Our target is FliS, a flagellar secretion chaperone, here from Nitrospirota, and the sequence may cover just one domain. The site is a mostly helical surface that mixes charged and hydrophobic side chains.

The target sequence: MKNEAVTQYRENNIASASPEETVLMLYNGAIKFLRDALGEVGRNTENKIILIDKSLKIIEYLQSCLNMEKGGEIAHNLNDLYDYIMVQITRANFKNDATMINEVIRLLLPIRDAWAEICRKGSRKPSPLPYGGKSEEAQSTKKIAVSV

The starting nanobody: QVQLVESGGGSVQAGGSLRLSCAASGYTSSITGYGWFRQAPGKEREGVAALNTRAGITYYADSVKGRFTVSLDNAKNTVYLQMNSLKPEDTALYYCAAAVGKRRYAVFYPNNAYWGQGTQVTVSA

Predicted starting complex, target first:
Amino acid sequence: MKNEAVTQYRENNIASASPEETVLMLYNGAIKFLRDALGEVGRNTENKIILIDKSLKIIEYLQSCLNMEKGGEIAHNLNDLYDYIMVQITRANFKNDATMINEVIRLLLPIRDAWAEICRKGSRKPSPLPYGGKSEEAQSTKKIAVSV
Amino acid sequence: QVQLVESGGGSVQAGGSLRLSCAASGYTSSITGYGWFRQAPGKEREGVAALNTRAGITYYADSVKGRFTVSLDNAKNTVYLQMNSLKPEDTALYYCAAAVGKRRYAVFYPNNAYWGQGTQVTVSA
């Protein structure tokens, strides 16, 4: 019985990650790779390139998950924000420039914090706005882009 | 499956100009970006200029911005580096690189992009 409960707990934790929690984990991963890359600037250029590209791949994935048909203006604004972030990541990687890496992190943090707030409110009956679930998520992203 | 051949290097006095060419052949439709890199003796290879073909963006190292221009002739699959107001510190072996794939943004891996053999640029004081 306890072995079954532990197994079910592990399976439930894997299967029960909400779309919002998945997006938060992706933002955290992208930021972590950029922070790790900062440690490689001037030390190991190949590893820095790899780490920055891992962050770039996460942002490419997040953009690909947008519901552009039903997400309206907010989805388009978030898409443009991801394009801007990816351009800056690519430039930072080309220039080997720690200042530009830090700039990208500063752009990502407020967006990540907004997703952390959404996840925190999930246990308090927040607005049902899953990633890919449409307009409210896109509107949230537009607010973040405007405030940056 | 992509071959790159650089040309146009040579010796020039400070203040002069050179135009490097890099002709791409093979599966050129897979190229997402071209880059120019350089390596001076005893130094690491550094990025000079790049053109991201799908995103339509160019990048320049701060040390060459305003002096160098990267451009692409798509019909000839040839990327150029126009180098003006050359300085002795521009002396290096210049390499062309091509990033390939389906991604929109080019990443120039040292071991996983295509690289040319290099062309020497020497700038005399």

Numbering runs sequentially along each chain rather than following an antibody scheme. All structures here are predicted, and the effect of each edit is inferred from computation, not measured. Each design is built on, and compared with, the best so far, which we call the reference. Edits are always in the nanobody.

## Design 1: positions 105 and 109

We begin in CDR3 with Y105→R/Y109→F. Y105 rests on target M86 and V87, while Y109 lies against target I49, I50 and D53, hydrogen bonding to the aspartate. The modelled interface deteriorates, so we keep the start. In a shifted pose, R105 forms a salt bridge with target D83, and F109 makes a backbone hydrogen bond to target N93. These apparently cannot replace the tyrosines' packing.

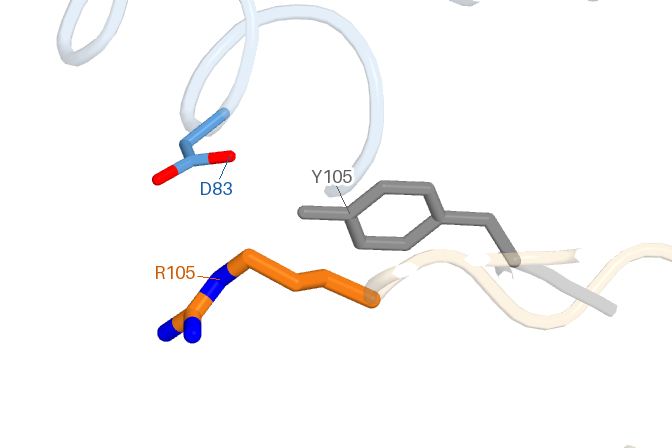
Y105→R near target D83, with the old side chain in gray, the new one in orange and target residues in blue. Each close-up shows one of several predicted models, with close polar atoms joined by dashes; the description keeps to bonds found in a majority of the models.

## Design 2: positions 109 and 110

Next comes Y109→L/P110→R, replacing that same tyrosine and a proline that sits against target E46. This design is expected to be a stronger binder and becomes the reference. L109 contacts target D53 and N93, while R110 lands near target K57, a like charge that hardly explains the gain. The benefit may be indirect: the backbone of nanobody T58 now hydrogen bonds to target R91, and nanobody Y105 settles against target D83.

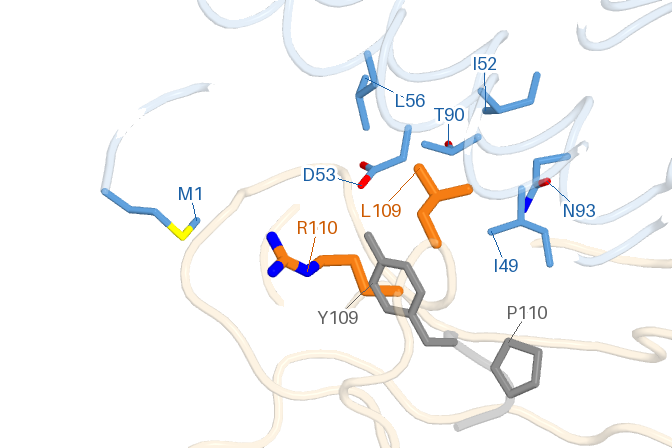
Y109→L/P110→R, with target residues including I49, D53 and N93.

## Design 3: positions 59 and 109

Now take Y59→F/L109→Y. In CDR2, Y59 covers target T90, R91 and F94 and hydrogen bonds to T90; L109 touches target D53 and N93. The modelled interface is essentially unchanged, and the reference stays. F59 keeps the packing without the hydrogen bond, and Y109 recovers its original contacts. The hydroxyl at 59 may be dispensable, although the edits could offset each other.

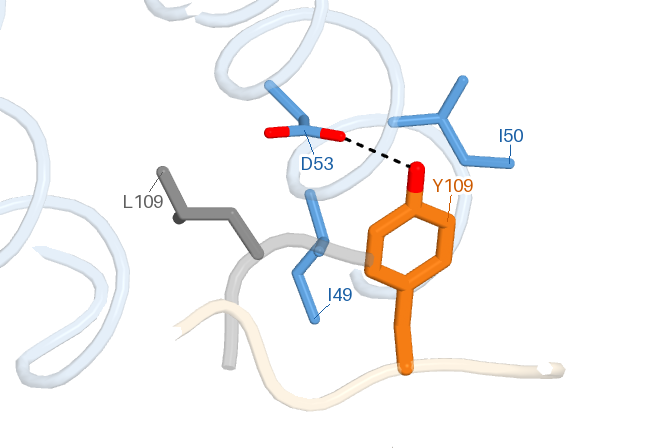
L109→Y beside target I49, I50 and D53.

## Design 4: positions 59 and 105

Y59→I/Y105→W replaces the tyrosine over target T90, R91 and F94, and the one that lies on target M86 and V87 while hydrogen bonding to target D83. The pair is predicted to destabilize the complex greatly. I59 loses target T90, and W105 keeps the hydrophobic contacts but loses target D83. Tryptophan has no hydroxyl to offer that aspartate, a plausible cost, though either edit could be responsible.

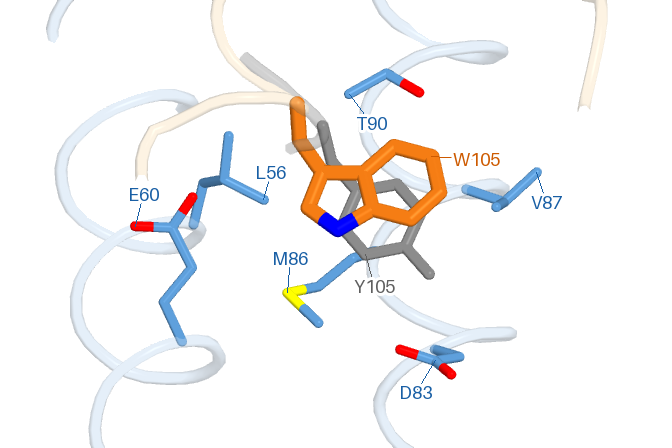
Y105→W among target residues including D83, M86 and V87.

## Design 5: positions 109 and 110

With L109→F/R110→G, we change the leucine on target D53 and N93 and the arginine near target K57. We expect a much weaker binder. The pose moves, F109 contacts target I49 and N93, and G110 finds no steady partner. Removing a like charge is evidently not enough; perhaps glycine loosens the loop, or the ring displaces it.

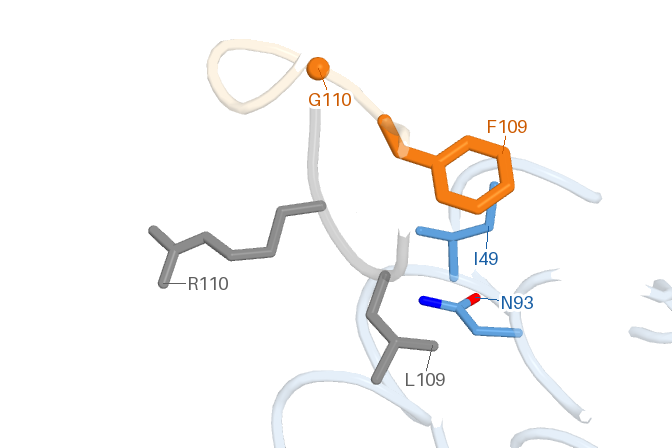
L109→F/R110→G, with target I49 and N93.

## Design 6: positions 99, 103 and 110

Consider A99→K/R103→G/R110→P. A99 has no steady target contact, and R110 is near target K57. R103 also lies against that lysine, but forms salt bridges with target D53 and E60. The modelled interface deteriorates sharply. In the altered pose, K99 finds no lasting partner, P110 meets target E46, and G103 only grazes target E60. The missing salt bridges are the likeliest cause.

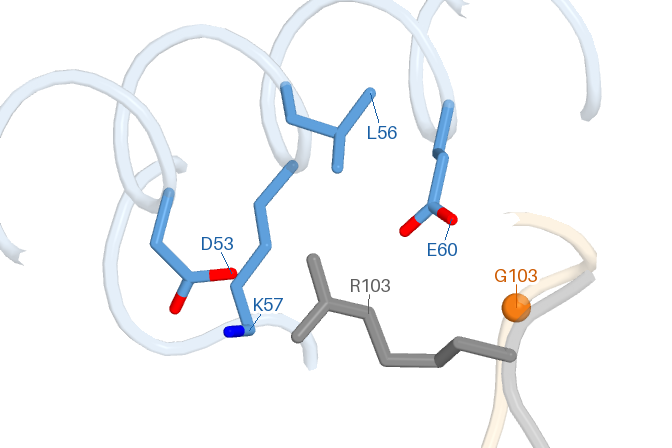
R103→G, with target D53, L56, K57 and E60.

## Design 7: positions 108 and 109

In F108→V/L109→Y, the phenylalanine only brushes target N93, while the leucine contacts it along with target D53. Predicted binding stays about level, so the reference holds. V108 has no steady contact, and Y109 lies on target I49 and N93, hydrogen bonding to the latter. Nanobody R110 pairs with target E46, but nanobody F37 leaves target F94, so gains and losses may cancel.

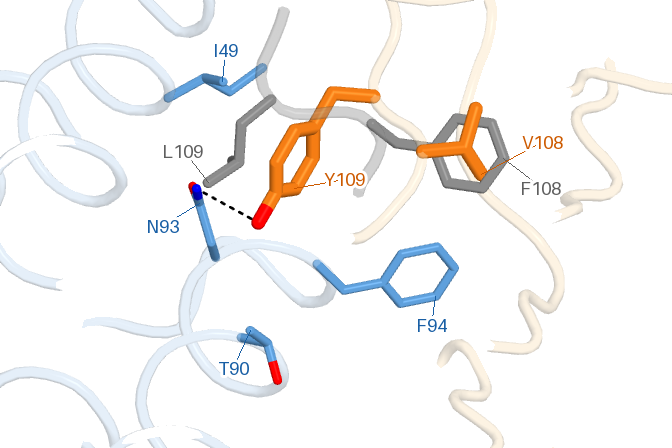
F108→V/L109→Y, with target I49, T90, N93 and F94.

## Design 8: positions 105 and 111

Y105→G/N111→R changes the tyrosine on target D83, M86 and V87 and an asparagine at the fringe of target E46. The result is expected to be a far weaker binder. The model cannot place it confidently, so we have no new contacts to read. Since N111 touches so little, losing the tyrosine ring is the more natural suspect.

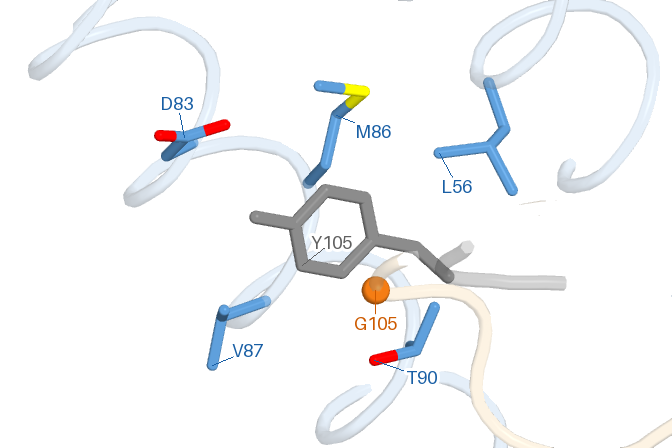
Y105→G laid onto the reference pose, near target D83, M86 and V87.

## Design 9: positions 103 and 109

R103→L/L109→K exchanges the arginine bridging target D53 and E60 and the leucine beside target D53 and N93. A large destabilization of the complex is predicted, and no reliable pose emerges. Leucine cannot form salt bridges, and a positive charge at 109 apparently does not substitute for one at 103.

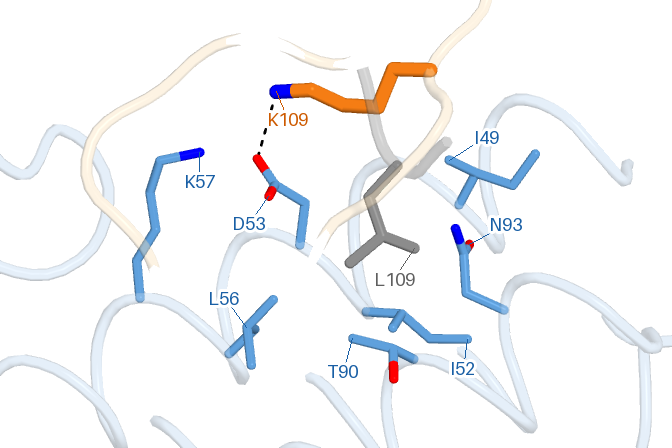
L109→K, with target residues including D53, K57 and N93.

## Design 10: positions 59 and 109

Y59→I/L109→V alters the tyrosine over target T90, R91 and F94 and the leucine on target D53 and N93. The modelled interface improves, and we carry both edits forward. As the pose shifts, I59 spans the tyrosine's patch and reaches target K95, V109 meets target I49, and nanobody F108 comes onto target F94. Smaller branched side chains may let the surfaces fit better. Because I59 also appears in design 4, this points toward W105 as the problem there.

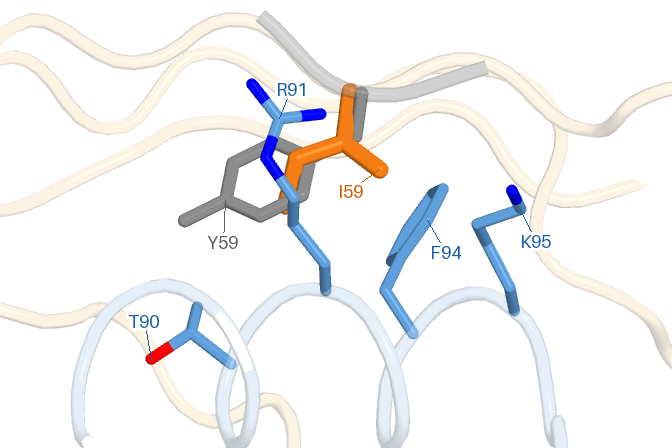
Y59→I against target T90, R91, F94 and K95.

## Design 11: positions 59 and 107

Next is I59→D/V107→I. I59 covers target T90, R91, F94 and K95, and V107 rests on target D53. This one is expected to be a weaker binder. D59 gains a salt bridge with target R91 but gives up T90 and K95, while I107 extends to target L56. The backbone bond from nanobody T58 to target R91 also disappears. A carboxylate is probably costly to bury beside target F94, even with a charged partner.

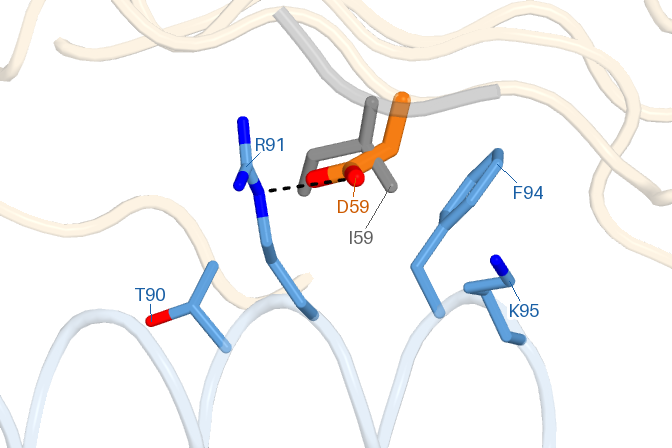
I59→D, with target T90, R91, F94 and K95.

## Design 12: positions 59 and 103

I59→V/R103→Q shortens the isoleucine on the target's F94 patch and neutralizes the arginine paired with target D53 and E60. The modelled interface deteriorates severely, leaving no trustworthy pose. Glutamine can hydrogen bond but lacks the charge, which probably matters here; we cannot judge valine separately.

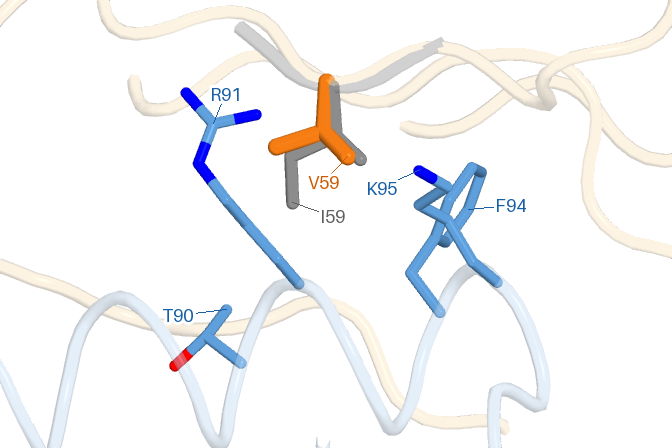
I59→V laid onto the reference pose, near target T90, R91, F94 and K95.

## Design 13: positions 57, 107 and 110

Now we try I57→Y/V107→I/R110→P. I57, in CDR2, only skims target V87 and R91, V107 sits on target D53, and R110 hardly reaches target E46. Together the edits are predicted to stabilize the complex, and this becomes the reference. Y57 lies on target V87 and hydrogen bonds to target T90, I107 spans target D53 and T90, and P110 rests on target E46. Nanobody Y105 also regains the hydrogen bond to target D83 that it lost in design 10. Fuller packing is a plausible reason, but no single edit can take the credit.

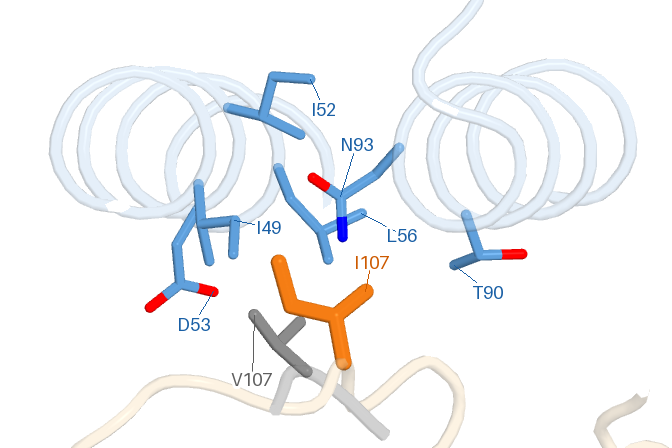
V107→I among target residues including D53, L56 and T90.

## Design 14: positions 58 and 103

T58→K/R103→E changes the threonine whose backbone bonds to target R91 and reverses the charge facing target D53 and E60. Much weaker binding is predicted, and the model finds no dependable placement. Glutamate would be expected to repel those acidic residues, though a lysine near target R91 might add its own repulsion.

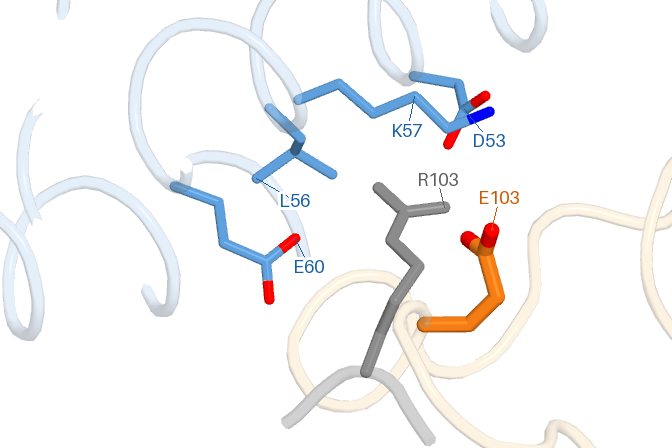
R103→E, with target D53, L56, K57 and E60.

## Design 15: positions 59, 107 and 109

In I59→Y/I107→L/V109→Y, I59 starts on target R91, F94 and K95, I107 on target D53 and T90, and V109 on target D53. The modelled interface deteriorates greatly. Y59 trades target K95 for T90, L107 moves toward target I49 and L56, and Y109 lies on target E46, I49 and I50. Nanobody Y57 and Y105 lose their hydrogen bonds to target T90 and D83. Both restored tyrosines are tolerated in earlier designs, so the trouble may lie in this combination or in L107.

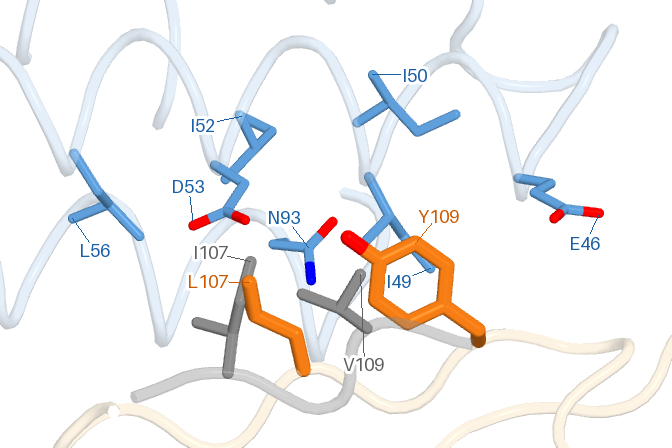
I107→L/V109→Y, with target residues including E46, I49, D53 and L56.

## What the predictions favor

The best overall is design 13, carrying I57→Y/Y59→I/V107→I/Y109→V relative to the start, with proline restored at 110. Its interface is confidently modelled, and it is expected to be a far stronger binder than the starting nanobody.

Its sequence: QVQLVESGGGSVQAGGSLRLSCAASGYTSSITGYGWFRQAPGKEREGVAALNTRAGYTIYADSVKGRFTVSLDNAKNTVYLQMNSLKPEDTALYYCAAAVGKRRYAIFVPNNAYWGQGTQVTVSA

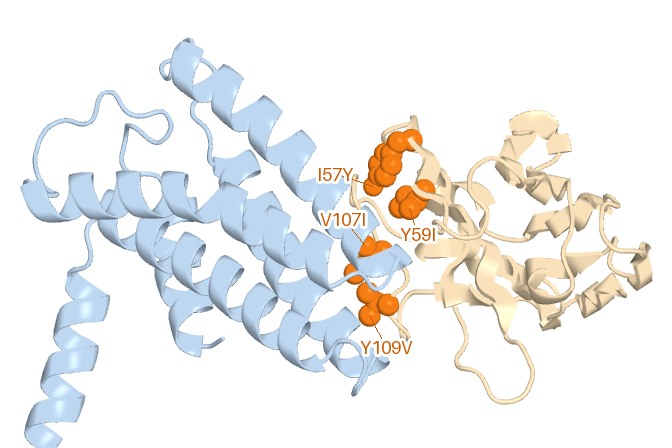
The final complex, with the target in pale blue, the nanobody in pale orange and side chains that differ from the start as orange spheres.

So what does FliS want? The predictions favor arginine at nanobody position 103, facing target D53 and E60, and tyrosine at 105, whose ring covers target M86 and V87 while its hydroxyl can reach D83. Every design replacing either fares worse, though always with other edits present.

They also favor hydrophobic cover for target F94, supplied by nanobody F37, A50, I59 and F108. Around it, nanobody Y57 and the T58 backbone hydrogen bond to target T90 and R91, and nanobody D62 pairs with target K95. Near target D53, the preferred combination is branched and nonpolar, isoleucine at 107 and valine at 109, followed by proline against target E46.

The modelling argues against removing the positive charge at 103, placing an acid at 59, or putting glycine at 105 or 110. It also cautions against trading packing for a new salt bridge, and against assuming that a residue tolerated in one design will suit the next.